# Mutational analysis of a nanobody designed against an Acetobacterium acetyltransferase

Target, a GNAT family N-acetyltransferase: MGDIMETIHEGKNKFYIGADEDDPIAQVNFSLENENKIVIEHVYVSRELREQGIGKILVEKMVDYAREEHKKITSRCSYADEILTKNKEYADIYEQQ

Starting nanobody: QVQLVESGGGLVQAGDSLRLSCAASGLTSNILAMGWFRQAPGREREFVASIFWNGPGSYGTDSVKGRFAISRDNAKNTMYLQMNSLKPEDTAVYYCAALDPDSRSKRYDYWGQGTQVTVSS

The predicted pose of the binder on its target:
């Protein structure tokens, strides 16, 4: 079908792309600061696939997840911060530190 | 089983435009991304542009960005690369590639045979 978000798998405190949660093509790790706030901890993309847009898709997945859970999102990851700051669409949910 | 077929290459003069097409067949699941790579003689294969299913395009270098535009027609399973203001340094074999979201290889899984683009001065 055509929804890229369906290719992203949920793992333990992460979302990932790939056949194996422990050796993914790409992943975004997160934690809960409290019951109302998600923290993006790290975005990983395999070396040969970096700078091709995969990391941005994972950050967008985190935004979708936060909206579904009715939570705000912040980040300890500069890559995610750059993406979240550049897109006004995320202003309602992103708490920049 | 997935097959990618490039078309639209050819010989053109500097300043001309070309549009490359990549038709995909044999798809049984969603493809995470499709992309264009190019390889000139004696050089390493170079990332040109990629497009994810519902996302915007990504481009490899500033000289490509602004001159090339990637697009995808999901109904036709076809990806396009519009190449404007072509320069002799754009001369290469252009390859279409596709990335399986469940790949264990951590690289593009499917590749076309390539289409030659030659830009004369």
């Amino acid at each position: 079908m055509g929804d890229i978000m369906e290719t992203i798998h949920e793992g333990k405190n992460k979302f990932y792309i790939g056949a194996d949660e422990d050796d993914p093509i790409a992943q975004v790790n997160f934690s809960l600061e409290n019951e109302n706030k998600i923290v993006i901890e790290h975005v990983y993309v395999s070396r040969e696939l970096r700078e091709q847009g995969i990391g941005k898709i994972l950050v967008e997945k985190m935004v979708d997840y936060a909206r579904e859970e009715h939570k705000k999102i912040t980040s300890r990851c500069s890559y995610a911060d750059e993406i979240l700051t550049k897109n006004k669409e995320y202003a309602d949910i992103y708490e920049q530190q | 089983q997935v097959q990618l077929v490039e078309s639209g290459g050819g010989l053109v003069q500097a300043g001309d435009s070309l549009r490359l097409s990549c038709a995909a067949s044999g798809l049984t699941s969603n493809i995470l991304a499709m992309g264009w790579f190019r390889q000139a003689p004696g050089r390493e294969r170079e990332f040109v542009a990629s497009i994810f299913w519902n996302g915007p395009g990504s481009y490899g270098t500033d000289s490509v960005k602004g001159r090339f535009a990637i697009s995808r027609d999901n109904a036709k399973n076809t990806m396009y690369l519009q190449m404007n203001s072509l320069k002799p340094e754009d001369t290469a074999v252009y390859y279409c590639a596709a990335l399986d979201p469940d790949s264990r290889s951590k690289r593009y899984d499917y590749w076309g045979q390539g289409t030659q683009v030659t830009v004369s001065s």

The target site combined hydrophobic residues from helices (Ile4, Leu49, Ile54, Ile57) and strands (Ile17, Ile25) with loops bearing Gly18–Ala19 and Glu51–Gly53. The nanobody initially engaged it mainly through CDR2 and CDR3. Residues are numbered sequentially along each chain, without an antibody numbering scheme.

All structures and outcomes here were computed and remain unverified by experiment. Each variant was built on the best design so far, the incumbent, and compared with it.

(1) Given Y108W in CDR3, the variant was expected to surpass the incumbent in binding the target. Like tyrosine, tryptophan rested against target Leu49 and hydrogen-bonded to Gln52. Binder Leu99 and Lys106 gained contact with target Ile25, while binder Phe52 and Ser58 left target Gln52. The larger ring may have reseated the loop favorably. Y108W was carried forward.

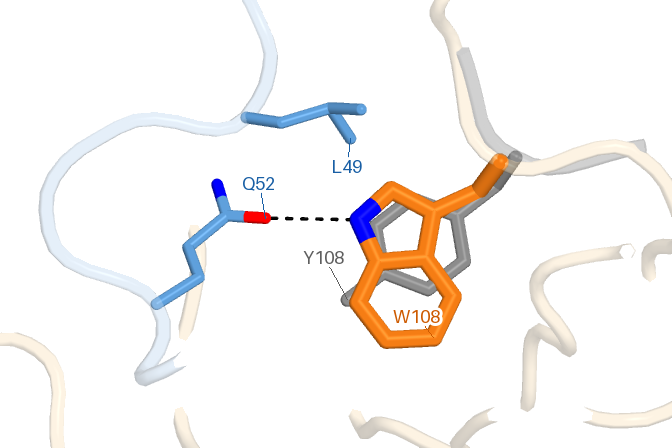
Y108W beside target Leu49 and Gln52, with the old side chain gray, the new one orange and target residues blue. Throughout, dashed lines are the polar contacts of just the one model drawn; a bond that most other predictions lack is treated as absent in the text.

(2) Variant P101T, also in CDR3, behaved in the model as an improved binder. Threonine gave up proline's contact with target Thr7 but kept the backbone hydrogen bond to Gly18, and binder Tyr59 gained packing against target Gln52 and Gly53. Removing proline's constraint perhaps let the nanobody settle better. P101T was retained.

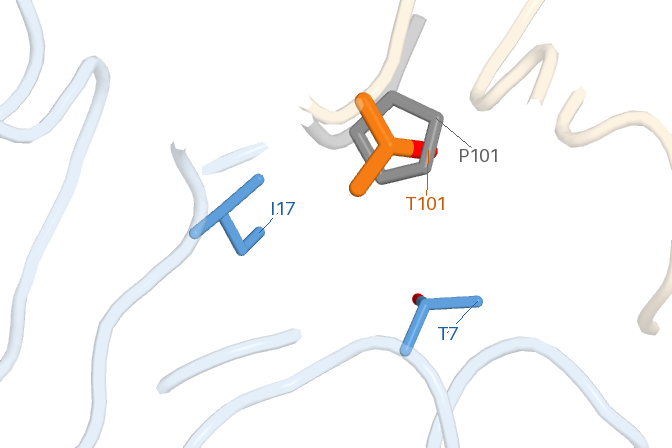
P101T with target Thr7 and Ile17.

(3) Introducing L99I and R104P into CDR3 greatly decreased predicted affinity. Leu99 had lain against target Leu49, and Arg104 against Ala19; their replacements only grazed the target, and the nanobody shifted. Both β-branching and proline restrict the backbone, so either could have distorted the loop. The pair was discarded.

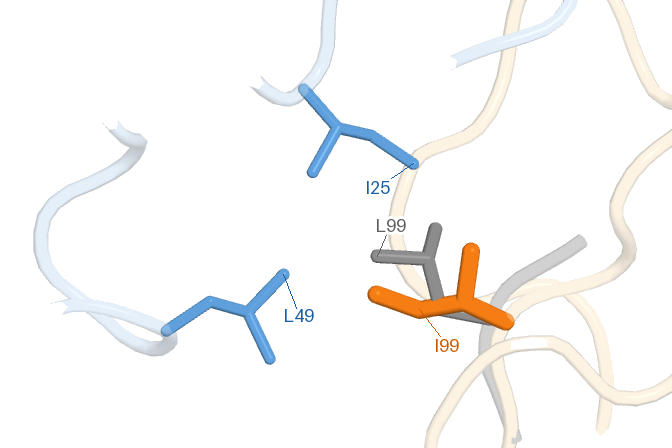
L99I with target Ile25 and Leu49, the old binder superposed on the new pose.

(4) Given S50R in CDR2 and D102E in CDR3, the variant was expected to fall short of the incumbent. Arginine kept serine's hydrogen bond to the target Gln52 backbone and added one to Gly53. Glutamate preserved contact with target Ala19 and bonded to its backbone and to His9. Binder Phe52 lost target Gly53, possibly through crowding, but the contacts did not clearly explain the decline. Neither mutation was kept.

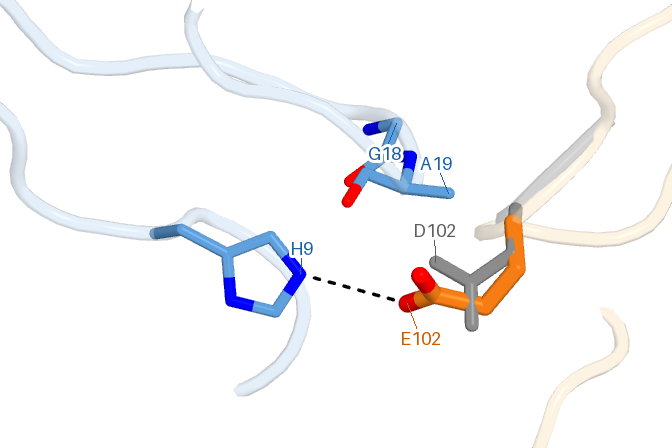
D102E with target His9, Gly18 and Ala19.

(5) Variant F52Y in CDR2 was predicted to be roughly equivalent to the incumbent, which stayed. Phenylalanine had covered target Ile4, Gly53, Ile54 and Ile57. Tyrosine held Ile4 and Ile57, reached Met5 and hydrogen-bonded to Glu60. Losses elsewhere, including the salt bridge from binder Lys106 to target Asp23, may have offset these gains.

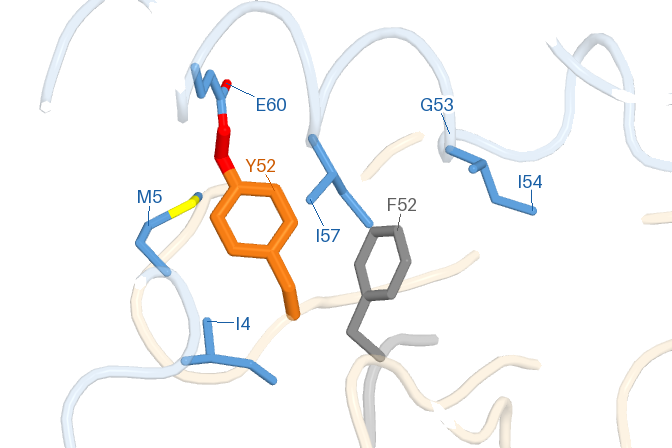
F52Y with target Ile4, Met5, Gly53, Ile54, Ile57 and Glu60.

(6) Introducing F52W and Y59F into CDR2 left predicted affinity essentially unchanged, and neither was adopted. Tryptophan covered the same hydrophobic patch as phenylalanine. Phe59 still lay along target Glu51–Gly53 but lacked tyrosine's hydrogen bond to the Glu51 backbone. Unless the mutations compensated for each other, that hydroxyl contributed little.

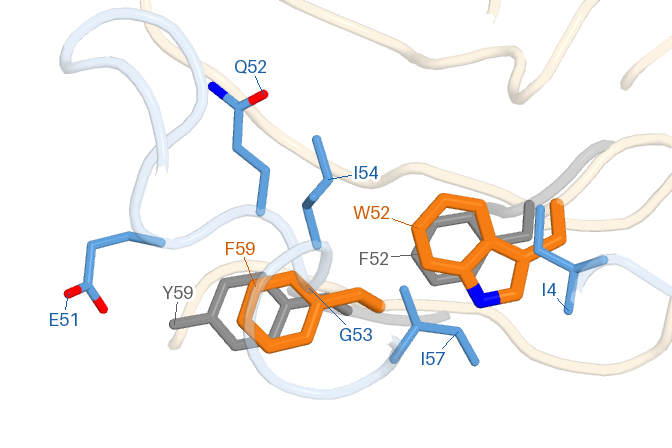
F52W and Y59F with target Ile4, Glu51–Gly53, Ile54 and Ile57.

(7) Given F52K, the variant was expected to bind far more weakly than the incumbent and was dropped. Of the patch that phenylalanine had covered, lysine merely brushed target Ile57. The pose changed, and binder Tyr59 and Asp102 lost contacts. Burying a charge among the target's isoleucines was probably too costly.

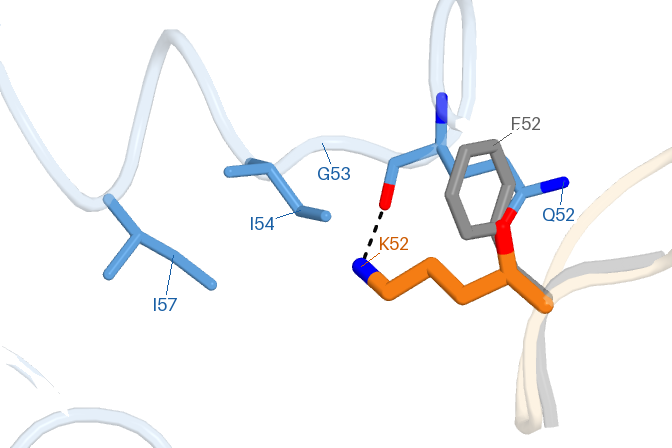
F52K with target Gln52, Gly53, Ile54 and Ile57, the old binder superposed on the new pose.

(8) Variant S50E was modelled as a severely compromised binder and was rejected. Serine had hydrogen-bonded to the target Gln52 backbone, whereas the variant could not be placed reliably. A longer, charged side chain plausibly fitted poorly so near the target's main chain.

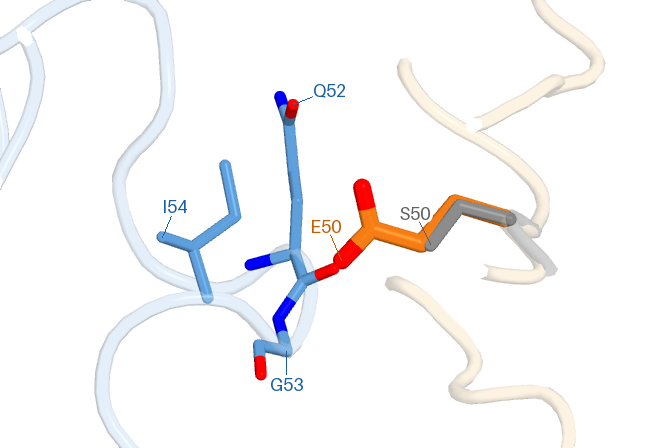
S50E with target Gln52, Gly53 and Ile54, the variant superposed on the earlier design's pose.

(9) Introducing Y59D sharply decreased computed affinity, and the incumbent stood. Tyrosine had lain along target Glu51–Gly53, but aspartate made no consistent contact. Since phenylalanine had been tolerated, the likely causes were loss of the ring and a negative charge near target Glu51.

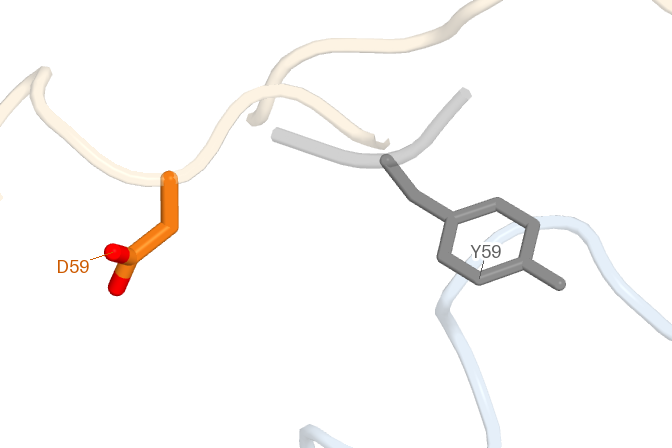
Y59D, the old binder superposed on the new pose, with no target residue close enough to draw.

(10) Given F52P and N54R in CDR2, the variant was expected to outperform the incumbent. Proline retained only target Ile57 from phenylalanine's patch. Arginine lay against target Asp3, where asparagine had only skimmed the N-terminal segment. Binder Leu32 exchanged target Ile4 for Ile8, framework Phe37 reached target Gln52, and the binder Ser58 backbone bonded to target Lys56. A reshaped CDR2 may have seated better, although neither mutation could be credited alone. Both were carried forward.

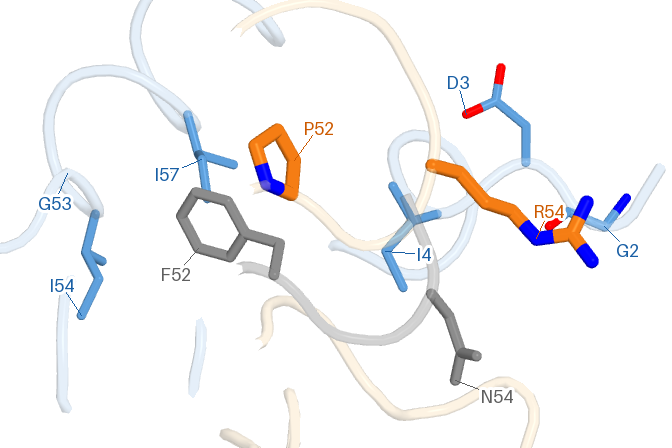
F52P and N54R with target Gly2–Ile4, Gly53, Ile54 and Ile57.

(11) Variant L99F behaved computationally much like the incumbent and did not replace it. Leucine now touched target Ile54, and phenylalanine added Ile17, Ile25 and Leu49. Binder Ser103, however, lost its backbone hydrogen bond to target Ala19, so wider hydrophobic contact may have come at the expense of backbone pairing.

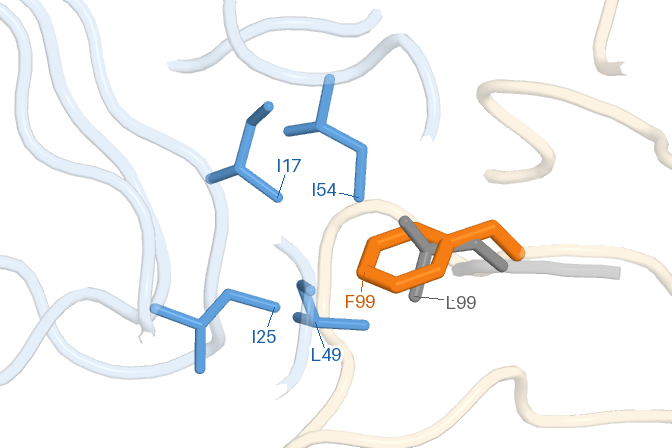
L99F with target Ile17, Ile25, Leu49 and Ile54.

(12) Introducing P52R in CDR2 and S103A in CDR3 greatly reduced predicted affinity, and both were discarded. Proline's contact with target Ile57 and serine's backbone bond to Ala19 disappeared as the nanobody moved, and neither replacement held the target steadily. The earlier lysine result made a positive charge at binder position 52 the likelier cause.

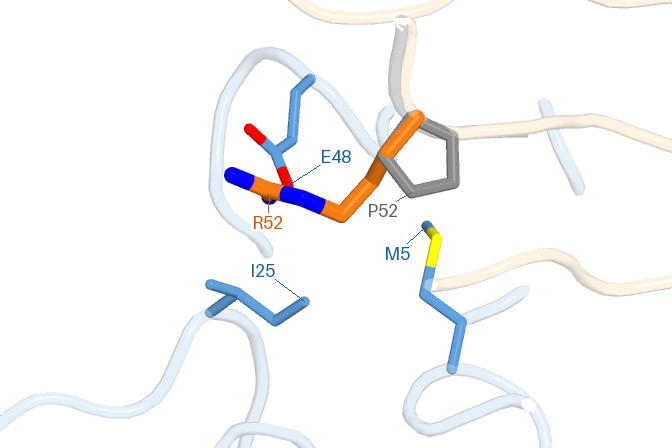
P52R with target Met5, Ile25 and Glu48, the old binder superposed on the new pose.

(13) Given S50N and S103I, the variant was expected to fall far short of the incumbent and was set aside. Asparagine preserved the bond to the target Gln52 backbone. Isoleucine touched target Ile25 but lost serine's pairing with Ala19, and binder Lys106 left target Ser46. Either crowding at position 50 or a disturbed CDR3 could have been responsible.

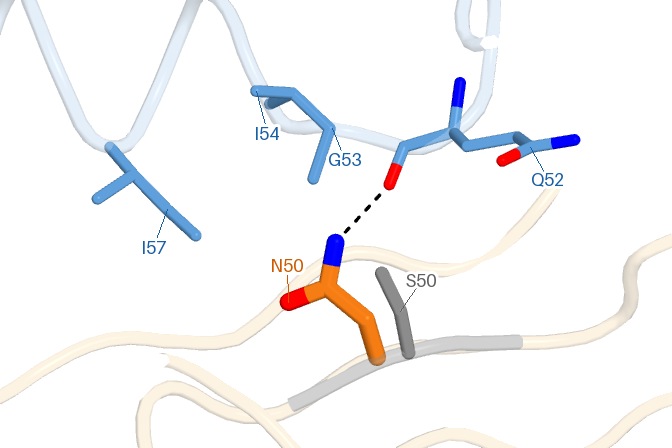
S50N with target Gln52, Gly53, Ile54 and Ile57.

(14) Variant S58Q in CDR2 was predicted to be a much poorer binder and was rejected. The backbone bond to target Lys56 was lost, and glutamine lay against target Gln52 and Gly53, apparently displacing binder Tyr59 from that loop. A new salt bridge between binder Arg54 and target Asp64 did not compensate.

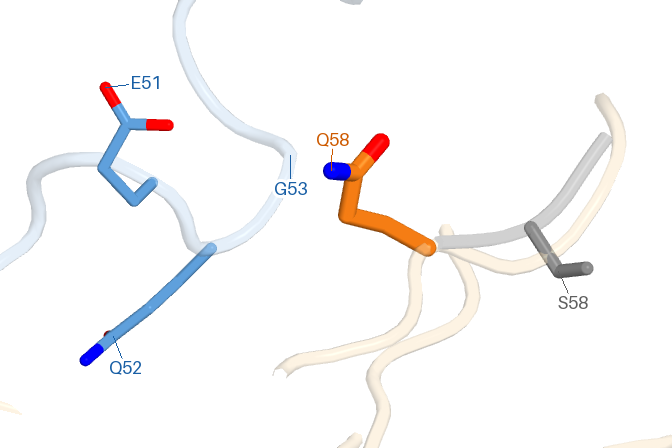
S58Q with target Glu51, Gln52 and Gly53, the old binder superposed on the new pose.

(15) Introducing S58T left modelled affinity about the same, so serine remained. Threonine preserved the backbone bond to target Lys56. Unlike glutamine, it was presumably short enough to leave binder Tyr59 undisturbed.

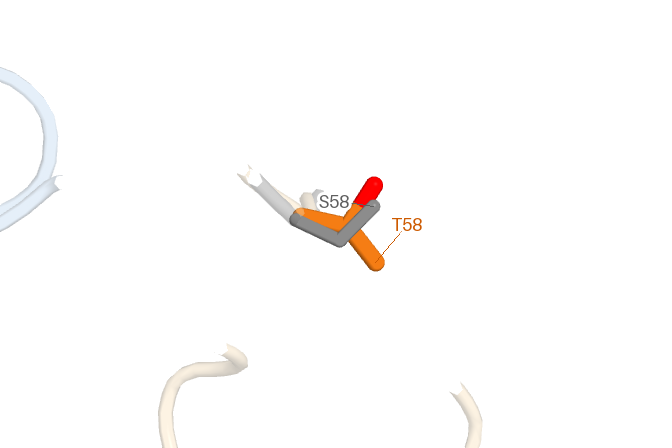
S58T, with no target residue close enough to draw.

(16) Given R104Y in CDR3, the variant was expected to bind far less well than the incumbent and was dropped. Arginine had rested on target Ala19, but with tyrosine no reliable pose emerged. That lone contact hardly explained the loss; arginine's flexibility, or its charge near target Asp23, may have mattered.

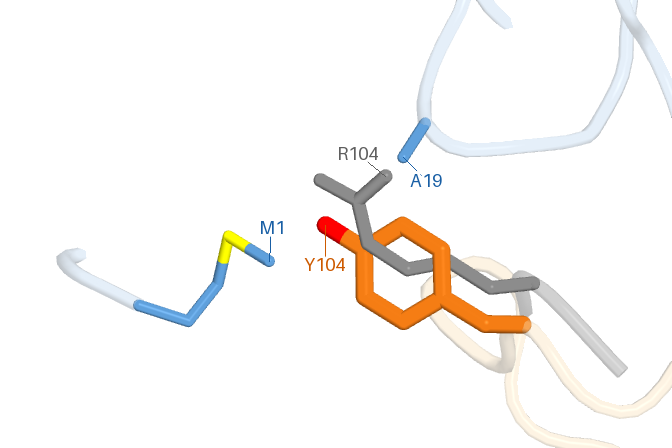
R104Y with target Met1 and Ala19.

(17) Variant R54Y behaved in the model as a binder comparable to the incumbent, which was kept. Tyrosine extended arginine's contact with target Asp3 to Gly2 and Ile4. A positive charge therefore seemed unnecessary at this position.

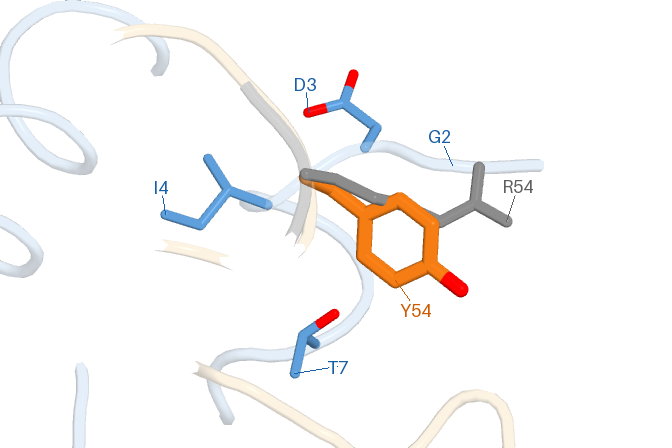
R54Y with target Gly2, Asp3, Ile4 and Thr7.

(18) Introducing D100G into CDR3 made little difference to predicted affinity and was not adopted. Aspartate and glycine both lay at the fringe of target Ile17, suggesting that this side chain contributed little.

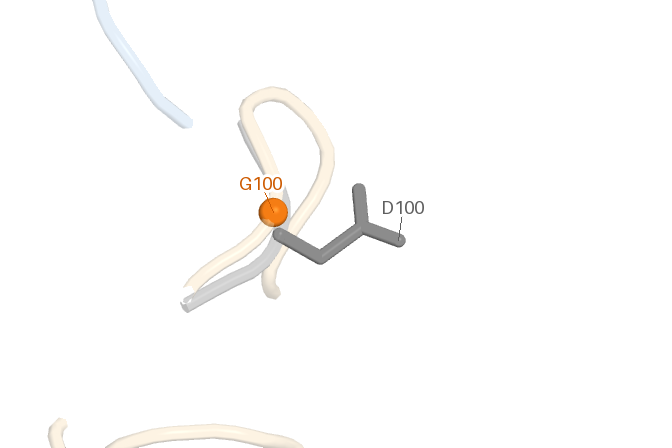
D100G, with no target residue close enough to draw.

The best design overall was variant 10, carrying F52P, N54R, P101T and Y108W. It was predicted to bind far better than the starting nanobody, through a confidently modelled interface.

Final sequence: QVQLVESGGGLVQAGDSLRLSCAASGLTSNILAMGWFRQAPGREREFVASIPWRGPGSYGTDSVKGRFAISRDNAKNTMYLQMNSLKPEDTAVYYCAALDTDSRSKRWDYWGQGTQVTVSS

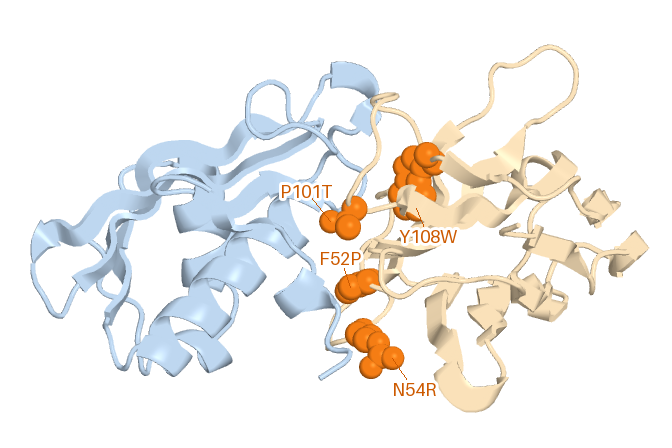
The final complex, with the target pale blue, the binder pale orange and side chains differing from the start shown as orange spheres.

The predictions favored a binder that held both target loops and covered the isoleucines between them. At target Glu51–Gly53, they favored an aromatic ring at binder position 59, serine at 50, a small residue at 58 and tryptophan at 108, supported by framework Phe37 and Phe47. At target Gly18–Ala19, they favored backbone pairing by binder residues 101–103, with threonine at 101, Asp102 bonded to target His9, and arginine at 104. The target's isoleucines suited uncharged partners: binder Leu32, leucine or phenylalanine at 99, and an aromatic residue at 52 or, better, proline introduced together with Arg54. Binder positions 54 and 100 appeared permissive.

The predictions disfavored a positive charge at binder position 52, aspartate at 59, glutamine at 58 and tyrosine at 104. Every variant that enlarged Ser50 or replaced Ser103 also fared worse, although most carried a second mutation. Additional contacts brought no predicted benefit when they came with a weakened hold on either target loop.